Student: The target is the DUSP domain of ubiquitin carboxyl-terminal hydrolase 20 from Pongo abelii. Its site is a mostly helical surface where lysines and arginines lie alongside hydrophobic side chains, and the binder is an antibody Fv.

The target sequence is: ALAKRRRIEIDTFIKLNKAFQAEESPGIIYCISMQWFREWEAFVKGKDNEPPGPIDNSRIAQVKGSGHVQLKQGADYGQISEETWTYLNSLYGGGPEIAIRQSV

The starting design is: VH: QVQLQQSGPRLVRPSQTLSLTCAISGDSISSSNVEYSWIRQSPSRGLEWLGRTYYFGRWDDDYAVSVKSRITVNPDTSRNQFTLQLNSVTPEDTALYYCARGPDNPFLSLGEFAYWGQGTLVTVSS VL: QSALTQPASVSGSPGQSITISCTGTSSDVEDYLYVSWYQQHPDKAPKVLLYEDSYRPSGVSSRFSGSKSGNTASLTISGLQAEDQADYHCSSYVVGGTVVFGGGTKLTVL

Co-folded model of the target and the binder:
């Protein structure tokens, strides 16, 4: 059951991410905490048997308040499609949801 | 363009430690989510993945079961390099050694090797 | 961990299509996640052809395609050309974090 769950989640993510990378002009991009994502990655790759808890974007959402901390894509957060966010959020819950509108 | 350049000795005596270095140009070794591996090739065993190091908020590593007790893969961020140390070598460790790097800026790494060093033939012999 | 089995050699004539198989030996199909394929000419480092069973990175000819069914992945080379004569290797990410390679296949173009 655990192995099947991992396989379904990793297959679904890869399919959605390939579709996102093929998009030329996504209107909305969602953010995901890389700290949370690495926990999920370790789980689905079988390096960790404990799944991650709810998605925790709180640090990303609150960095504006610090004034001097800048987030780095790839290190602090990743950019994913609405479909990928919806999928992961449907499984794990959490947030906050962080969406960025493109092209304005 | 990312390039990998290998260096290290070509002859190592049995029971000694094999040490190889892979220098990275065109990118930082501490770029997040990029994995750096050592892979070797011999006529009898073909290609054999040995281990990797990678930065996910901290440095971590994974090693092949067959060498786990003898291997270390270390990053050197100040020189933008990573190294292989393989202890207690025997003639069965004679092989062509490659360093390799995953794809650029991966979200999810699945053991892909997009960039390869030129190879270093290491002979383990008395 | 289980090895990946490839045929030792395959051959074909220019213009033909050939297929190289890569089969996991583990009884648990779920131990192997995704397969990559590499081409290696004599005295050269391997070059990636396919990731993730069938994804072809930029710069790789569309004559190379991949598929996977059960515990067997396949690399297909269509419109065979003389420069396709090389060794071909499959690899798989194994659940738990390790990587295994197949034994390699020597392709001869007649």
């Amino acid at each position: 059951a655990l192995a099947k769950r991992r396989r379904i989640e990793i297959d679904t993510f890869i399919k959605l991410n390939k579709a996102f990378q093929a998009e030329e002009s996504p209107g909305i991009i969602y953010c995901i905490s890389m700290q949370w994502f690495r926990e999920w990655e370790a789980f689905v790759k079988g390096k960790d048997n404990e799944p991650p808890g709810p998605i925790d974007n709180s640090r990303i959402a609150q960095v504006k308040g610090s004034g001097h901390v800048q987030l780095k894509q790839g290190a602090d957060y990743g950019q994913i499609s609405e479909e990928t966010w919806t999928y992961l959020n449907s499984l794990y819950g959490g947030g906050p949801e962080i969406a960025i509108r493109q092209s304005v | 363009q990312v390039q990998l350049q290998q260096s290290g000795p070509r002859l190592v005596r049995p029971s000694q430690t094999l040490s190889l270095t892979c220098a990275i140009s065109g990118d930082s070794i501490s770029s997040s989510n990029v994995e750096y591996s050592w892979i070797r090739q011999s006529p009898s065993r073909g290609l054999e993945w040995l281990g990797r190091t990678y930065y996910f908020g901290r440095w971590d590593d994974d090693y092949a079961v067959s060498v786990k007790s003898r291997i270390t893969v270390n990053p050197d961020t100040s020189r933008n390099q990573f190294t292989l140390q393989l202890n207690s070598v025997t003639p069965e460790d004679t092989a062509l050694y490659y360093c390799a790097r995953g794809p650029d800026n991966p979200f999810l790494s699945l053991g892909e090797f997009a960039y390869w060093g030129q190879g270093t033939l290491v002979t383990v012999s008395s | 961990q289980s090895a990946l089995t490839q045929p030792a050699s395959v051959s074909g004539s220019p213009g033909q299509s050939i297929t190289i198989s890569c089969t996991g030996t583990s009884s648990d199909v779920e131990d192997y996640l995704y397969v990559s394929w590499y081409q290696q000419h004599p005295d050269k480092a391997p070059k990636v052809l396919l990731y993730e069973d069938s994804y072809r990175p930029s710069g790789v000819s569309s004559r190379f395609s991949g598929s996977k069914s059960g515990n067997t992945a396949s690399l297909t080379i269509s419109g065979l050309q003389a420069e396709d004569q090389a060794d071909y290797h499959c690899s798989s990410y194994v659940v738990g974090g390790t990587v295994v390679f197949g034994g390699g296949t020597k392709l001869t173009v007649l």

How should I read the comparisons?

Tutor: Every structure and every shift in binding is a prediction, not a measurement. Each candidate is compared with the template, the best design so far. H: and L: mark the binder's heavy and light chains, target residues have no prefix, and numbering is sequential along each chain.

Student: What does H:Y36→W in CDR-H1 do?

Tutor: Predicted binding is weaker. Neither ring keeps a hold on the target, yet CDR-L1 loses contacts with A3, R7 and I10. The larger tryptophan may disturb packing within the antibody and shift how it sits.

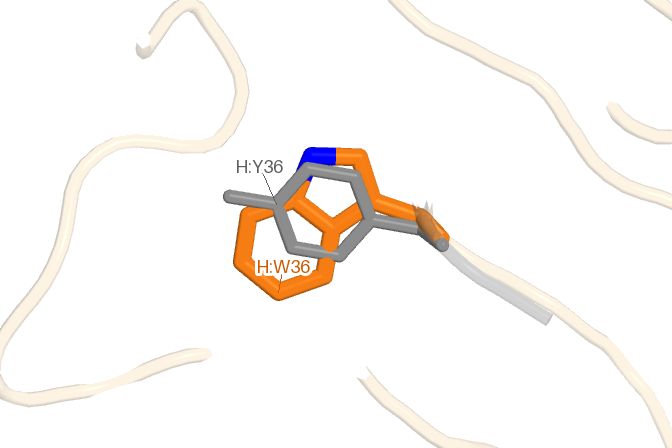
The change H:Y36→W has no target residue near enough to draw; close-ups show old side chains in gray, new ones in orange and target residues in blue. Each close-up shows one of several predicted models, with close polar atoms joined by dashes; only those that persist from model to model count as bonds in the text.

Student: What about H:E35→Q in CDR-H1 with H:F56→Y in CDR-H2?

Tutor: The pair underperforms in silico. The tyrosine keeps the contact with R38, reaches M34, and hydrogen-bonds to R38 and E41. However, neutral H:Q35 only grazes K45, where the glutamate forms a salt bridge. Losing that charge pair is a plausible cause, though this candidate cannot separate the changes.

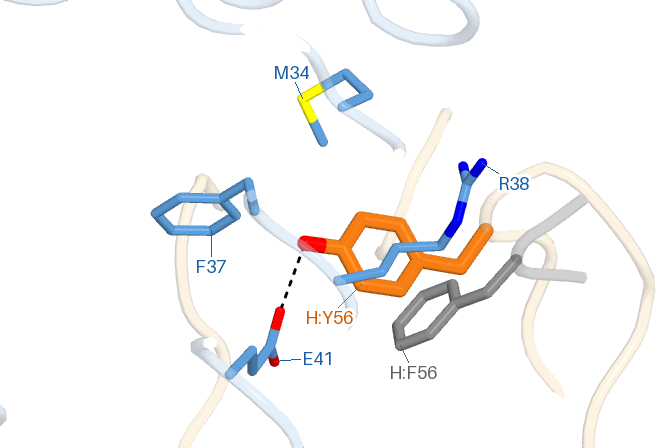
The change H:F56→Y is shown with target M34, F37, R38 and E41.

Student: And L:E30→Y in CDR-L1?

Tutor: Predicted affinity is about the same, so the template stays. The glutamate rests against A3, while the tyrosine also covers K4 and R7. Extra contact with these flexible side chains may be worth little.

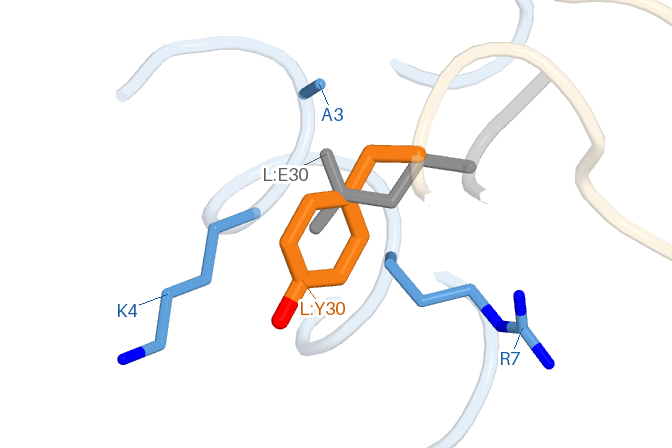
Target A3, K4 and R7 appear beside L:E30→Y.

Student: How does H:F107→T in CDR-H3 fare?

Tutor: The calculation has no real preference. The phenylalanine lies in a hydrophobic patch formed by F13, M34, F37, G78 and I80. Threonine keeps only F13 from that patch but hydrogen-bonds to N17 and Q21, which may offset the lost burial.

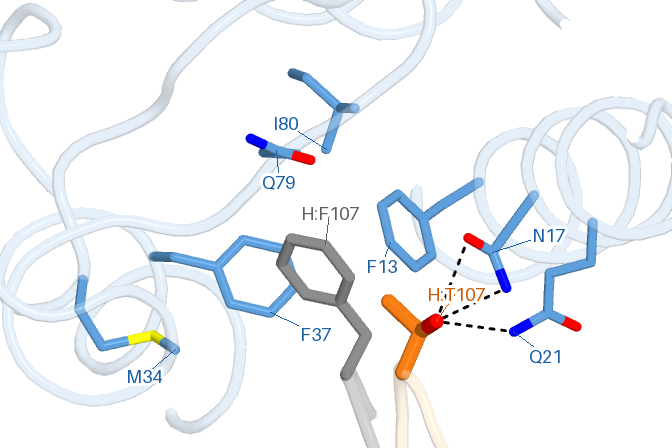
The change H:F107→T is drawn among target F13, N17, Q21, M34, F37 and I80.

Student: What happens with H:L110→W in the same loop?

Tutor: Predicted binding is essentially unchanged. Tryptophan settles against I10, I14 and K45, which the leucine only brushes, but the backbone hydrogen bond between L:L33 and R7 disappears. The gain and loss may cancel.

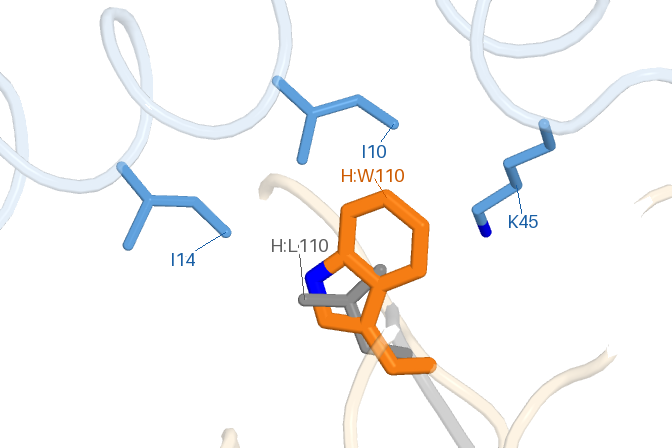
Target I10, I14 and K45 are shown around H:L110→W.

Student: Suppose H:L108→V in CDR-H3 comes with L:G96→Q in CDR-L3.

Tutor: Predicted affinity probably decreases. The shorter valine keeps F13 and E41 and meets F37, but gives up I10 and I14. L:Q96 retains the glycine's backbone-to-backbone hydrogen bond with K45. Reduced hydrophobic reach is a reasonable guess, though neither change is tested alone.

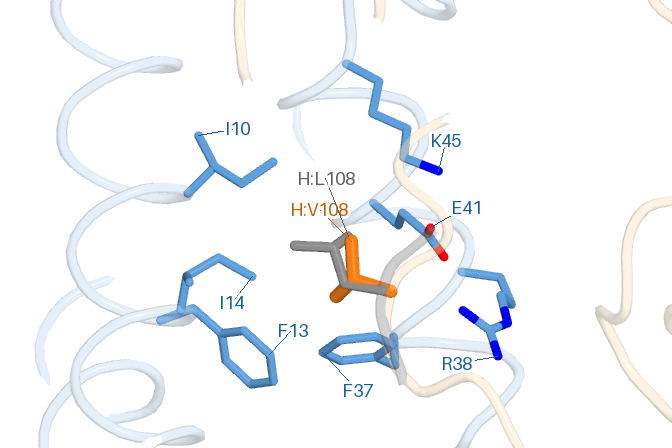
The change H:L108→V is shown with target I10, F13, I14, F37 and E41.

Student: What does L:V94→A in CDR-L3 do?

Tutor: It is predicted to weaken binding. The valine has no lasting target contact, and the alanine hardly reaches K45. Elsewhere, L:E52 loses its salt bridge with K18 and L:E30 leaves A3, so the valine may help position the light-chain loops.

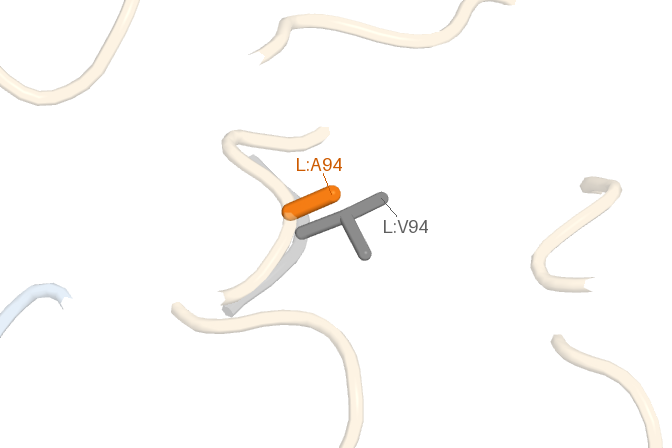
The change L:V94→A appears with no target residue close enough to draw.

Student: And H:L108→V with H:S109→E, both in CDR-H3?

Tutor: Predicted binding is far weaker. The valine loses I14 while adding a backbone hydrogen bond with E41, and the glutamate keeps the serine's backbone bond to K45. Neighboring H:F107 slips away from G78 and I80. Shortening the leucine while placing an acid near E41 may unsettle the loop, but the blame cannot be divided.

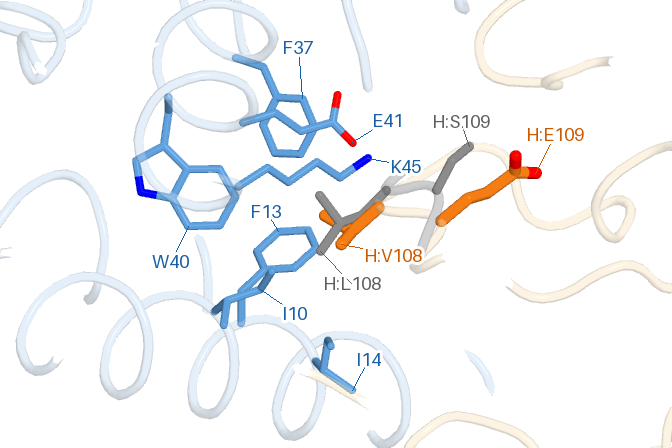
The changes H:L108→V and H:S109→E are drawn with target I10, F13, I14, E41 and K45.

Student: What about L:Y32→E in CDR-L1?

Tutor: It performs about like the template in silico. The backbone hydrogen bonds to R7 from this position and L:L33 vanish, while L:V29 forms one. The glutamate only skims R7, so a nearby opposite charge does not guarantee a salt bridge.

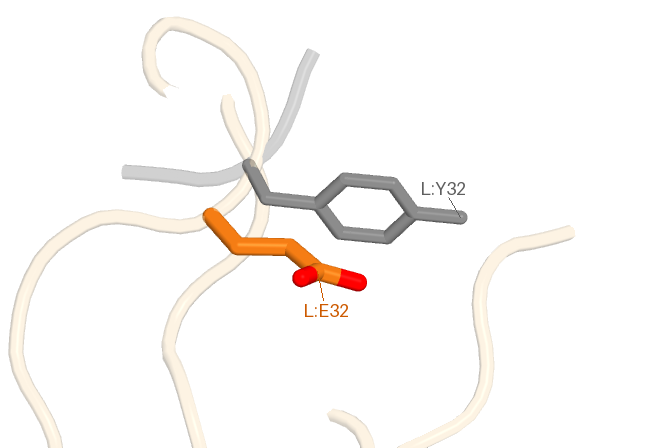
The change L:Y32→E is shown without target residues, none being near enough.

Student: How do H:I29→V and H:Y36→W fare together in CDR-H1?

Tutor: They are disfavored by the calculation. Neither position engages the target steadily, before or after. Like charges approach elsewhere, H:E35 to E41 and H:R58 to R38, although H:R52 moves away from K47. Both candidates containing H:W36 underperform, suggesting an indirect cost of its bulk.

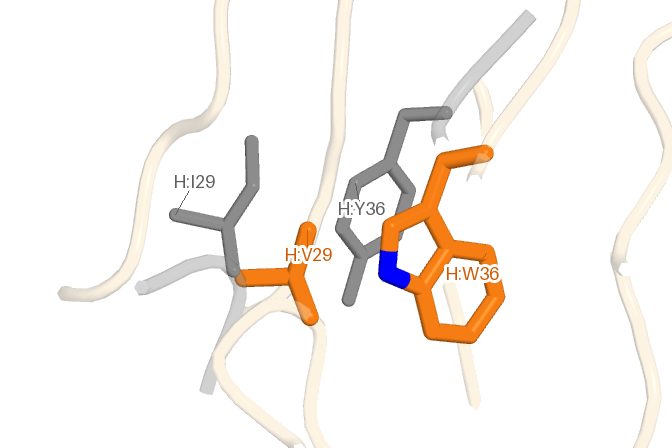
The changes H:I29→V and H:Y36→W appear with no target residue in drawing range.

Student: What does L:Y93→D in CDR-L3 do?

Tutor: Predicted affinity holds level, so the starting design remains the template. The aspartate replaces the ring's contact against K45 with a salt bridge. Meanwhile the bridge between L:E52 and K18 is lost, perhaps canceling the benefit.

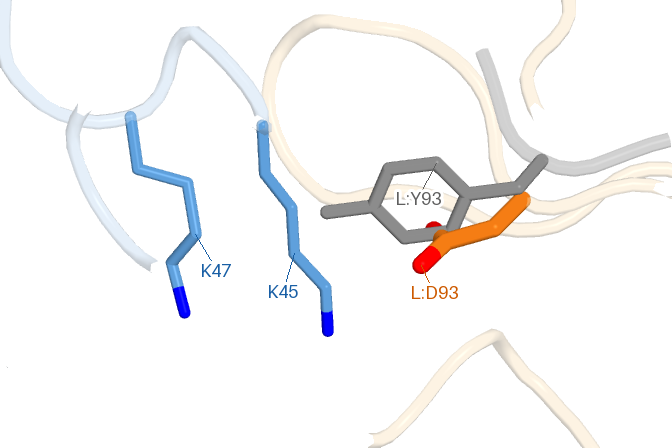
Target K45 and K47 are drawn beside L:Y93→D.

Student: And H:G102→T in CDR-H3?

Tutor: Predicted binding is stronger, and this candidate becomes the template. Neither residue holds the target directly, but R38 gains hydrogen bonds with H:N33 and, through backbone, H:F107. Each bond also appears in candidates that bring no gain, so the contacts do not settle the reason. Threonine is less flexible than glycine and may steady the loop.

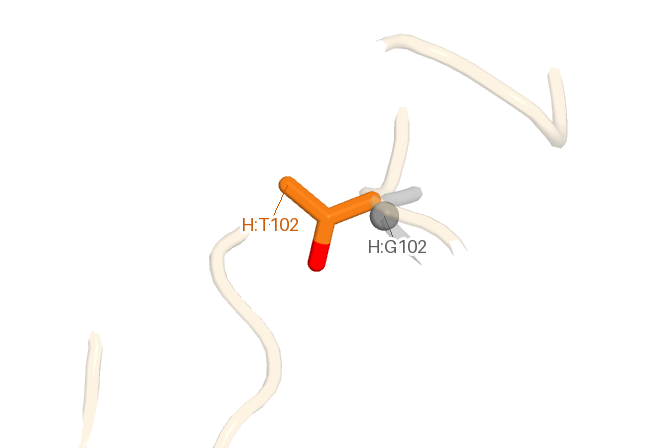
The change H:G102→T is shown with no target residue near enough to include.

Student: What happens with H:S109→K in CDR-H3?

Tutor: The prediction hardly moves, and the serine stays. The backbone hydrogen bond to K45 survives, while the lysine puts a positive charge near R38, which loses its bond to H:N33. New contacts from H:F56 to M34, Q35 and A75 may compensate.

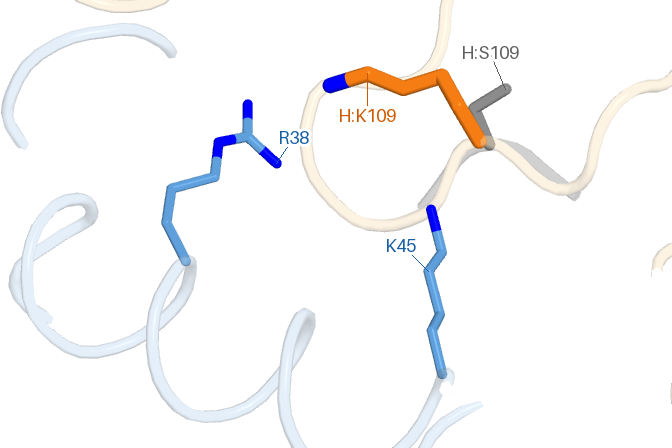
The change H:S109→K is drawn with target R38 and K45.

Student: How about L:E30→Q in CDR-L1?

Tutor: Predicted binding is much the same, so it is not kept. In this template the glutamate only brushes A3, K4 and R7, and the glutamine just grazes A3. As with tyrosine here, the side chain seems to matter little.

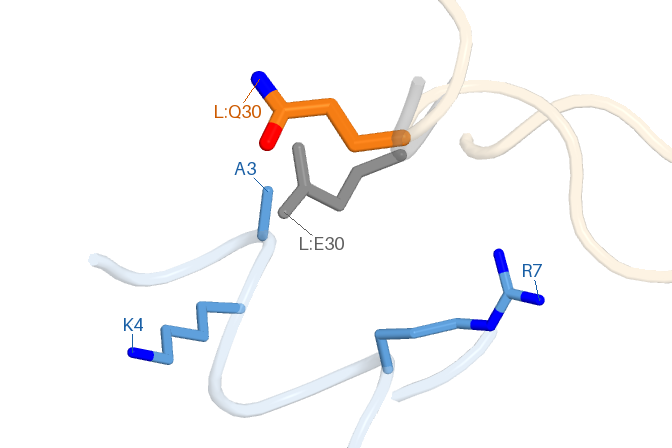
Target A3, K4 and R7 are shown near L:E30→Q.

Student: What about H:S109→L in CDR-H3 with L:Y55→E in CDR-L2?

Tutor: The pair outperforms the template in silico, and both changes carry forward. Where the tyrosine makes no stable contact, L:E55 lies against K18 and forms a salt bridge. H:L109 keeps the backbone bond to K45, while H:L108 reaches W40 and H:P106 replaces H:F107 in bonding to R38. The charge pair, a better-seated loop or both could be responsible.

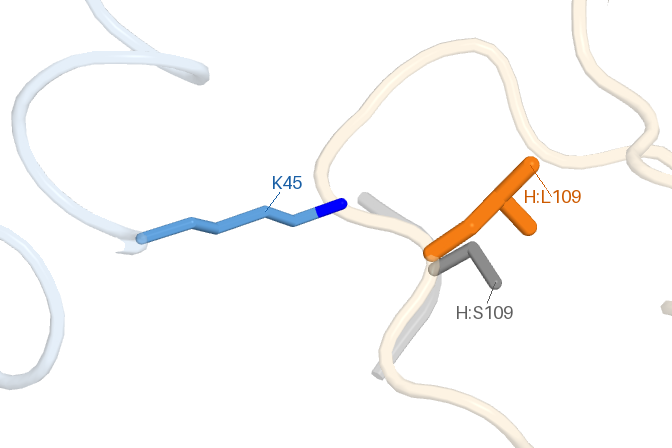
The change H:S109→L appears with target K45.

Student: And H:F56→Y in CDR-H2?

Tutor: Predicted affinity increases slightly, making this the template. Either ring rests against R38, and H:N33 loses its hydrogen bond there, so the contacts do not explain the gain. The result hints that H:E35→Q is the liability in the earlier pair, although the templates differ.

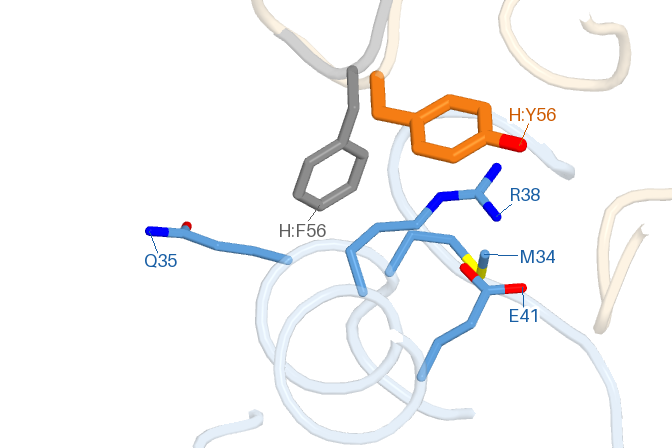
The change H:F56→Y is shown with target M34, Q35, R38 and E41.

Student: Which design comes out best overall?

Tutor: The one carrying H:F56→Y, H:G102→T, H:S109→L and L:Y55→E. Its predicted binding is far stronger than the starting design's, and its interface is modelled with confidence.

Its sequence is: VH: QVQLQQSGPRLVRPSQTLSLTCAISGDSISSSNVEYSWIRQSPSRGLEWLGRTYYYGRWDDDYAVSVKSRITVNPDTSRNQFTLQLNSVTPEDTALYYCARTPDNPFLLLGEFAYWGQGTLVTVSS VL: QSALTQPASVSGSPGQSITISCTGTSSDVEDYLYVSWYQQHPDKAPKVLLYEDSERPSGVSSRFSGSKSGNTASLTISGLQAEDQADYHCSSYVVGGTVVFGGGTKLTVL

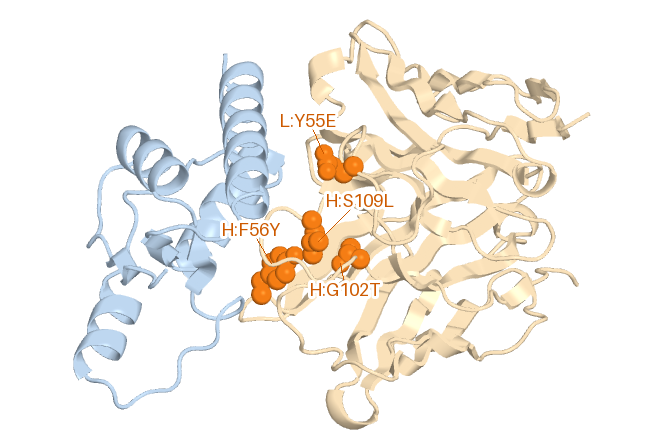
The whole final complex shows the target in pale blue and the binder in pale orange, with side chains that differ from the start as orange spheres.

Student: So what does this target want from a binder?

Tutor: The predictions favor a hydrophobic CDR-H3 tip surrounded by polar partners. H:F107 covers F13, I32, M34, F37 and I80, although a hydrogen-bonding threonine does about as well. H:L108 spans I10, F13, I14 and W40, and leucine's length seems useful there. Threonine is favored over glycine at H:102, possibly as loop support.

Around the tip, the favored design meets lysines with acids: L:E52 and L:E55 pair with K18, and H:D62 with K47. The gain with L:E55 is seen only alongside H:L109. K45 takes backbone hydrogen bonds from H:L109 and L:G96, L:Y34 hydrogen-bonds to D11, and R38 meets an aromatic ring at H:56, with a slight preference for tyrosine.

The predictions argue against tryptophan at H:36 and alanine at L:94, even though neither position grips the target. They also disfavor the combinations that neutralize H:E35 or shorten H:L108, especially with glutamate at H:109. Simply adding contact through larger rings at L:30 or H:110 brings no predicted gain.